User: What chemical problem does this site on the molybdopterin synthase sulfur carrier subunit from Bacillaceae pose for a binder?

Model: It combines a hydrophobic patch on beta strands, an acidic loop and a glycine-rich tail. A binder has to cover the patch while accommodating nearby charges and exposed backbone. The structures and outcomes discussed here are computed by structure prediction, and no binding has been measured.

User: Here is the target: MIKVLFFAGLAEQAGQAETEVDFAGRTVEELTEWAIDTHRLSPDSLNGAMVAVNEEFASQSTELTAGDVVAFIPPVSGG

And here is the starting 91-residue minibinder: GEREEIRELIREAEAISQDSPEAFRKIMRELLRKASESPEYARVYSDFLTAVYAKKVLYRSIARGKISSEEELRERRDFVASNLRGVKRQL

Computed backbone of the complex, before any changes:
Amino acid sequence: MIKVLFFAGLAEQAGQAETEVDFAGRTVEELTEWAIDTHRLSPDSLNGAMVAVNEEFASQSTELTAGDVVAFIPPVSGG
Amino acid sequence: GEREEIRELIREAEAISQDSPEAFRKIMRELLRKASESPEYARVYSDFLTAVYAKKVLYRSIARGKISSEEELRERRDFVASNLRGVKRQL
């Protein structure tokens, strides 16, 4: 299972601050597409967001392993 | 006033976030308590958590050699600084 953390407005959009999904062996890009589709997240919020895996910056091609924690970190520039 | 108390708690949390995990958690718990009592500050709390997490990720990534270029480092630092600035702008 992969743990997914939603921050700031993404948590509001998703209706939860964290969830677990069976995405081991798939990529950050695939997980991002799933999150958008499943939670109807705003593409603009995710376009500016940074993605972390296990508290380190990750790329869209990063492959996920069971027990990984993925965080979607949106900009919160106050206005 | 309450706004000033929130501002001061954020200053304290920023000052100690790397040096004392126990003190940081205590301050964050108090910040959450105040945000729960005053819904207008719930966004400040949520945005500050986001900024703190981004900063943690930045420092961990630097320490682990996970930043591939000076350009990437500048972009990540700018993102963290902008998030912190956005939090303070609300206060």

The binder meets the target mainly through its third and fourth helices. In helix 3, L58 rests against the target's F57. What does L58F do?

Model: Predicted affinity is essentially unchanged. The new ring meets the same target residue, and binder T50 gains a hydrogen bond to the backbone of target A8. An aromatic seems to offer nothing over leucine here, so the starting design remains the current lead.

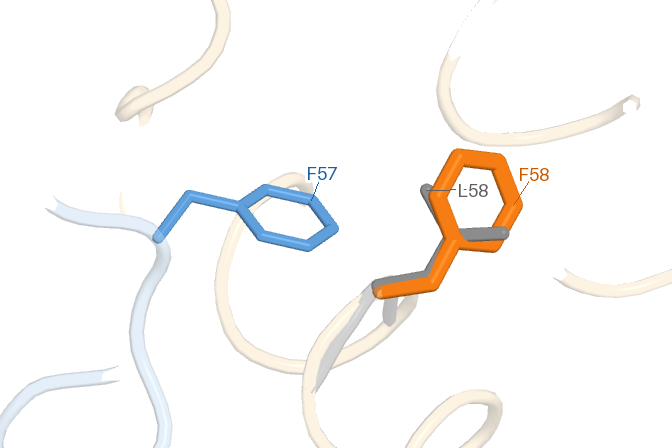
L58F beside target F57, with the old side chain in gray, the new one in orange and target residues in blue. Each close-up shows one of several predicted models, with close polar atoms joined by dashes; the text goes by what most predictions agree on, which may be fewer bonds.

User: What about S46H/F79L? S46 in helix 3 grazes the target's A8, while F79 in helix 4 lies against its M50, I73, P74 and P75.

Model: This pair is expected to hurt and is dropped. H46 finds no stable partner, L79 reaches only target M50, and binder N83 loses its hydrogen bond to the target's P74 backbone. Leucine probably covers this broad hydrophobic surface less well, though the histidine may share the blame.

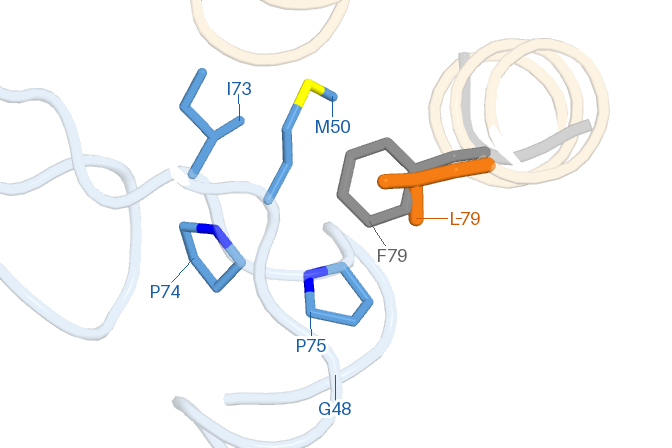
F79L with target G48, M50, I73, P74 and P75.

User: Y53N/R60I alters helix 3. Y53 covers the target's L5, F7, A71 and I73, and R60 lies along its E55 and E56, forming a salt bridge with the latter.

Model: Predicted affinity barely moves, and the current lead stays. N53 touches only target F7, and I60 only target E55, without the salt bridge. The contacts don't explain why these losses cost so little.

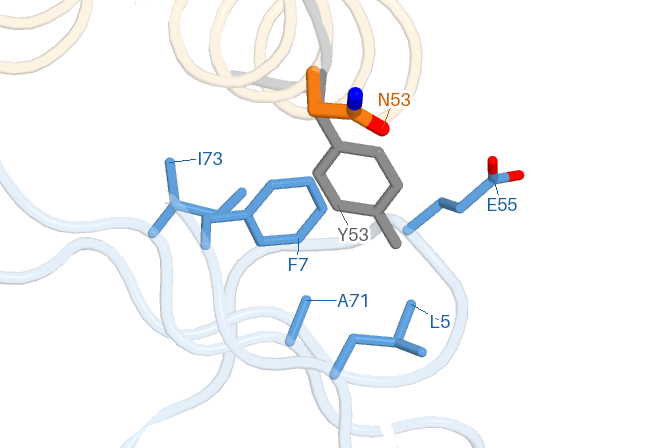
Y53N with target L5, F7, E55, A71 and I73.

User: How does R76K/F79Y fare? R76 in helix 4 leans on the target's M50 and F57, near the patch F79 covers.

Model: Predicted affinity falls, so neither change is kept. K76 retains target F57 but loses M50. Y79 touches target M50 and P75 and hydrogen bonds to the I73 backbone, while binder N83 lets go of target P74 and P75. The new bond may not repay the lost packing, but the two changes can't be separated.

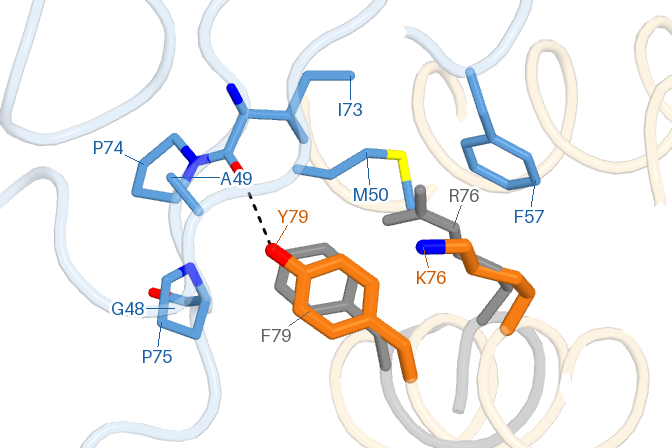
R76K/F79Y with target M50, F57, I73, P74 and P75.

User: Consider V57A/S61T in helix 3. V57 sits against the target's A52, E55, E56 and F57. S61 touches that F57 and hydrogen bonds to its backbone.

Model: The variant is expected to help and becomes the current lead. A57 touches only target F57, and T61 keeps the backbone bond. Binder L58 leaves target F57, while K66, in a binder loop, gains a salt bridge with target E56. A smaller residue at 57 may let the helix settle against the acidic loop, although neither change is tested alone.

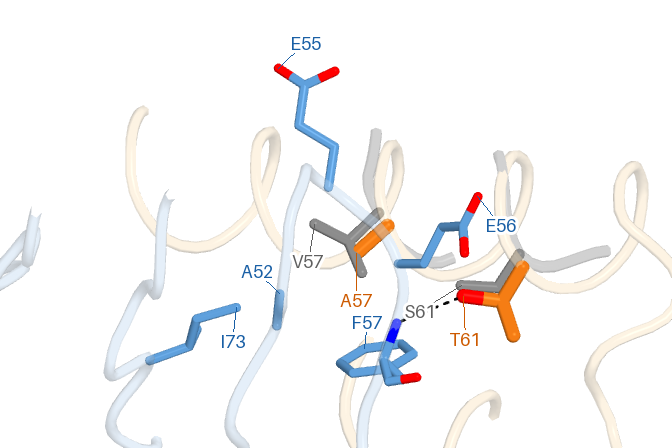
V57A/S61T with target A52, E55, E56, F57 and I73.

User: And R76P alone, replacing the arginine that rests on target M50 and F57?

Model: It is expected to hurt, so arginine stays. Proline touches both target residues, and binder L58 regains target F57, so lost partners aren't the explanation. Proline lacks a backbone NH and may strain helix 4.

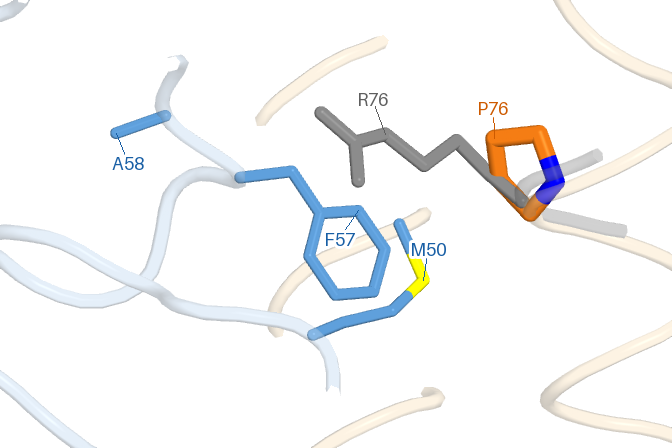
R76P with target M50, F57 and A58.

User: What happens with S46A, at the serine that brushes the target's A8?

Model: Predicted affinity rises, making this the current lead. Alanine still only skims target A8, but binder T50 now also reaches target P74. Alanine favors helices more than serine does and suits a nonpolar neighbor, which may steady this part of helix 3.

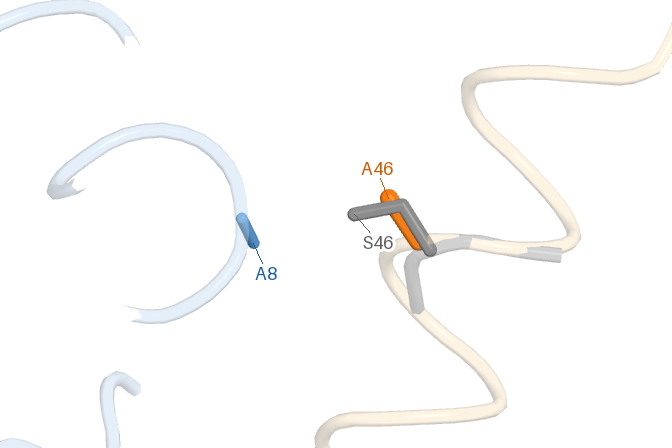
S46A beside target A8.

User: S82 in helix 4 makes only glancing contact with the target's V76. What about S82G?

Model: There is no appreciable predicted effect, and serine is retained. Glycine makes similarly faint contact, suggesting that this side chain contributes little in the current lead.

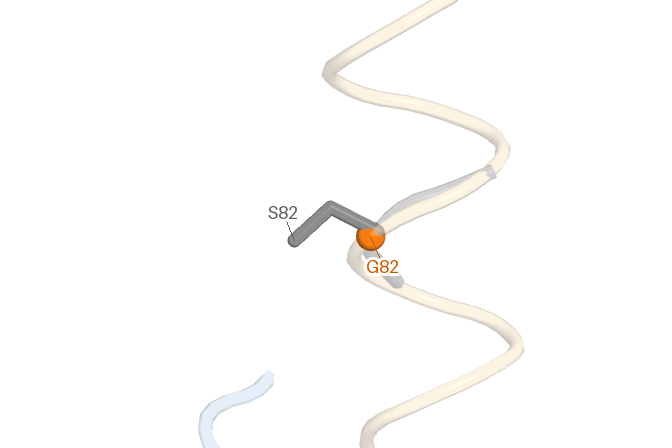
S82G, with no target residue near enough to be drawn.

User: What of K26R/Q90N? K26 in helix 2 has no lasting target contact, and Q90 in helix 4 touches G78 in the target's tail.

Model: Together they are expected to help, and both enter the current lead. R26 remains off the interface, while N90 hydrogen bonds to the target's S77 backbone. Binder R89 moves its backbone bond from target S77 to G78, binder S82 gains one to target G79, and binder N83 loses its bond to target P74. Glycines offer mainly backbone to grip, so a short amide plausibly suits this tail, though R26 could contribute indirectly.

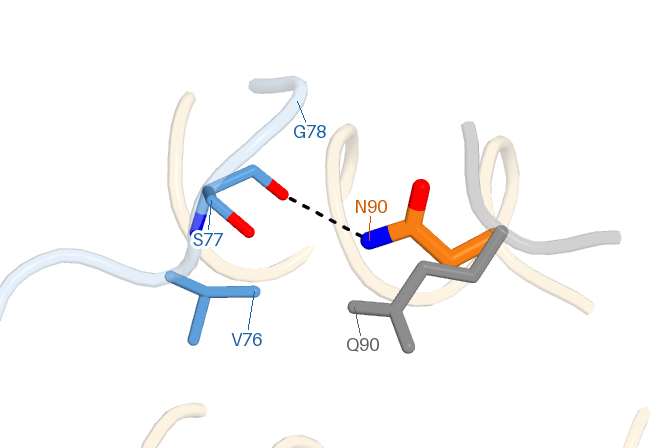
Q90N with target V76, S77 and G78.

User: A57Q/N90Y replaces the alanine against target F57 and the asparagine bonded to target S77. What follows?

Model: Predicted affinity falls sharply, and the variant is discarded. Q57 reaches target A52, E55 and F57. Binder R60 shifts its salt bridge from target E56 to E55 and loses a hydrogen bond to the target's N54 backbone. Y90 lies on target G78 and G79 without the S77 bond. Crowding at the acidic loop, a poorer hold on the tail, or both could be responsible.

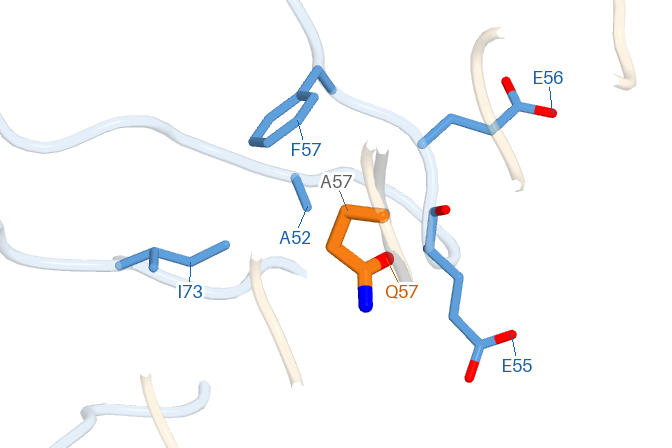
A57Q with target A52, E55, E56, F57 and I73.

User: In A54F/R89S, the helix 3 alanine lightly touches the target's F57 and I73, and the helix 4 arginine bonds to its G78 backbone.

Model: These changes are expected to hurt badly and are not kept. F54 presses against target M50, F57 and I73, but binder F79 loses target I73 and P74, and binder T61 no longer rests on target F57. S89 makes no lasting contact. The new ring seems to compete with its neighbors for space, while serine is probably too short to reach the tail.

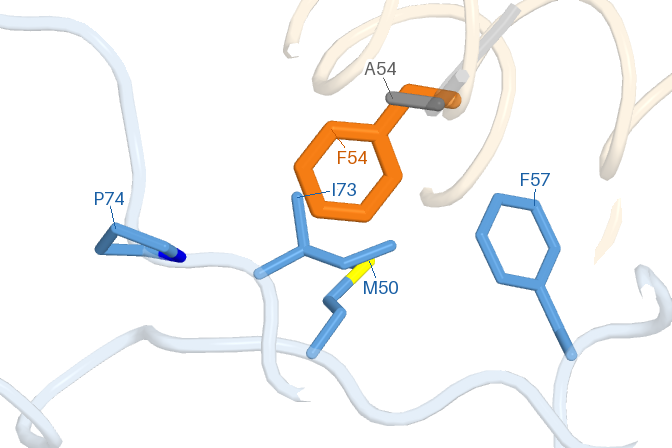
A54F with target M50, F57, I73 and P74.

User: What about T61S/A63M in helix 3? T61 touches target F57 and bonds to its backbone, while A63 has no regular partner.

Model: Predicted affinity holds about level, leaving the current lead in place. S61 keeps the hydrogen bond, M63 stays clear of the target, and binder K66 adds packing against target E56. Either hydroxyl residue seems adequate at 61, which hints that V57A mattered more in the earlier pair.

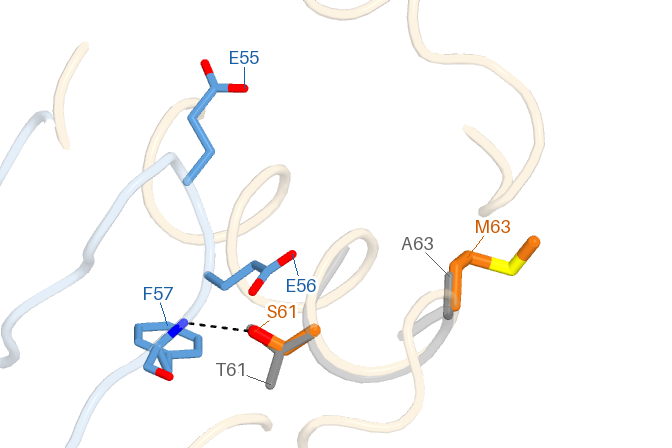
T61S/A63M with target E55, E56 and F57.

User: D47 in helix 3 lies against the target's V76, and N90 holds its S77 backbone. How does D47W/N90L do?

Model: A large fall in predicted affinity rules it out. W47 spreads over target A8, P74, P75 and V76, but binder T50 loses target P74. L90 has no stable contact, and binder S82 and R89 lose their bonds to the tail. Leucine's side chain cannot hydrogen bond, and tryptophan may displace the tail, so either could contribute.

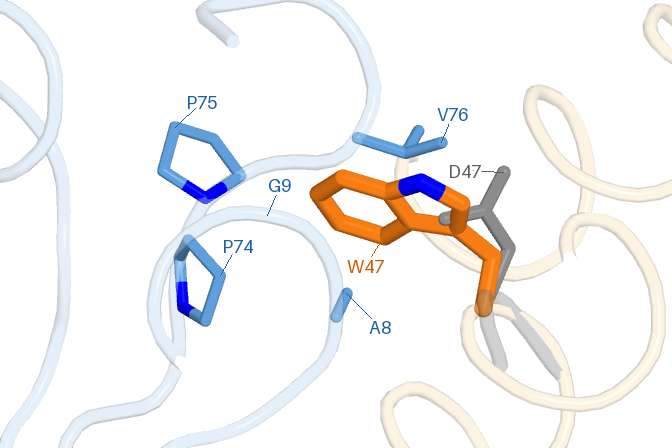
D47W with target A8, G9, P74, P75 and V76.

User: And Y53H alone? The tyrosine now spans the target's L5, F7, E55, A71 and I73.

Model: Histidine is expected to hurt, so tyrosine stays. H53 touches only target F7, and binder S82 and R89 lose their tail bonds. Poorer coverage of the hydrophobic strands is a tempting explanation, but Y53N lost similar contacts without a net penalty. That variant included R60I and came from an earlier lead, so the cause remains uncertain.

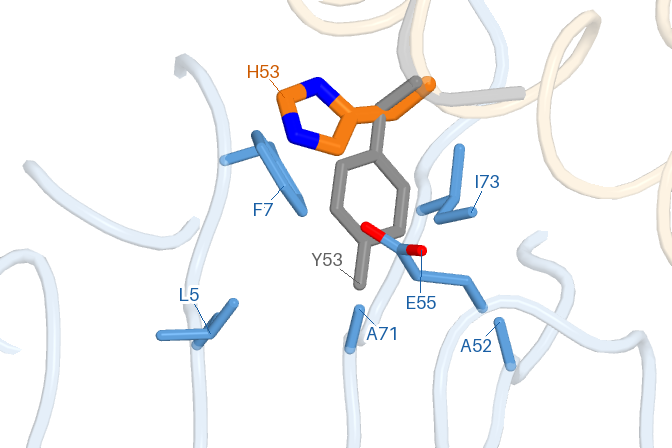
Y53H with target L5, F7, A52, E55, A71 and I73.

User: What does T50F/R85T do? T50 in helix 3 nestles against the target's F7, P74 and V76, and R85 in helix 4 touches its G79.

Model: Predicted affinity falls steeply, and the current lead is unchanged. F50 meets target F7, A8 and P74 but not V76. T85 loses touch with the target, and the tail bonds from binder S82 and R89 disappear. The ring may be too bulky, or threonine too short to support the tail.

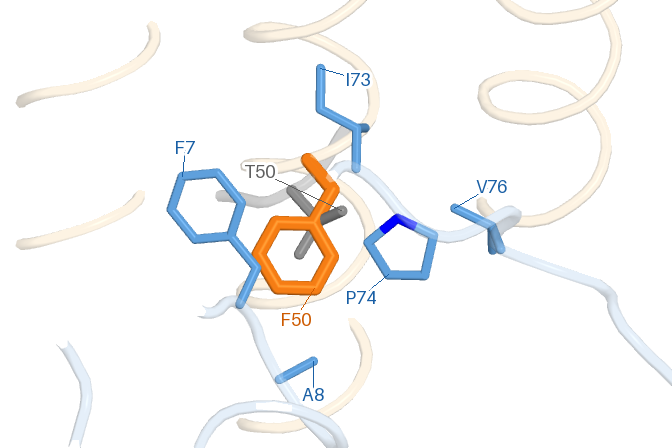
T50F with target F7, A8, I73, P74 and V76.

User: Take L49M/F79L. L49 in helix 3 skims the target's F7, and F79 covers its M50, I73, P74 and P75.

Model: This is expected to hurt considerably and is set aside. M49 stays marginal, while L79 keeps only target M50 and P75. Binder T50 loses target P74, binder S82 loses its tail bond, and binder R60 switches its salt bridge to target E55. Reduced coverage again points toward F79L, though that change is never isolated.

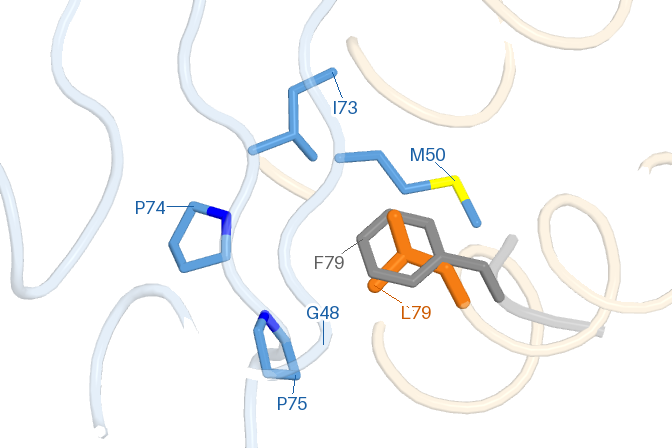
F79L with target G48, M50, I73, P74 and P75.

User: Which design comes out best, and what does this target want?

Model: The best carries K26R/S46A/V57A/S61T/Q90N. Its predicted affinity is far above that of the start, and its interface is modelled with confidence.

Its sequence is: GEREEIRELIREAEAISQDSPEAFRRIMRELLRKASESPEYARVYADFLTAVYAKKALYRTIARGKISSEEELRERRDFVASNLRGVKRNL

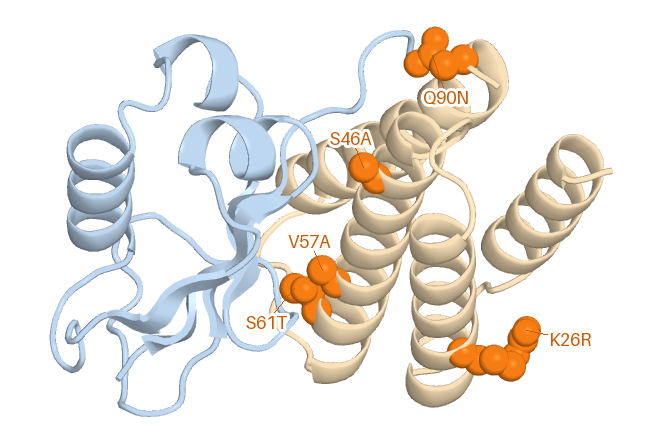
The whole final complex, with the target in pale blue, the binder in pale orange and side chains that differ from the start as orange spheres.

Model: On the hydrophobic patch, the predictions favor binder F79 over target M50, I73, P74 and P75, with R76 alongside, and Y53 rather than histidine across target L5, F7 and A71. Along helix 3 they favor compact side chains: alanine at 46, 54 and 57, threonine at 50, and serine or threonine at 61 to bond with the target's F57 backbone.

Binder K56, R60 and K66 supply positive charge opposite target E55 and E56, although R60 appears replaceable in one pair. For the target's tail, the predictions favor polar partners for its backbone, supplied by binder N83, R89 and N90.

They disfavor proline at binder position 76 and, with the caution that these changes came in pairs, bulky residues at 47, 50, 54 and 57, leucine or tyrosine at 79 or 90, and short residues at 85 or 89. Added bulk that touches more of this target repeatedly comes with lost contacts nearby and lower predicted affinity.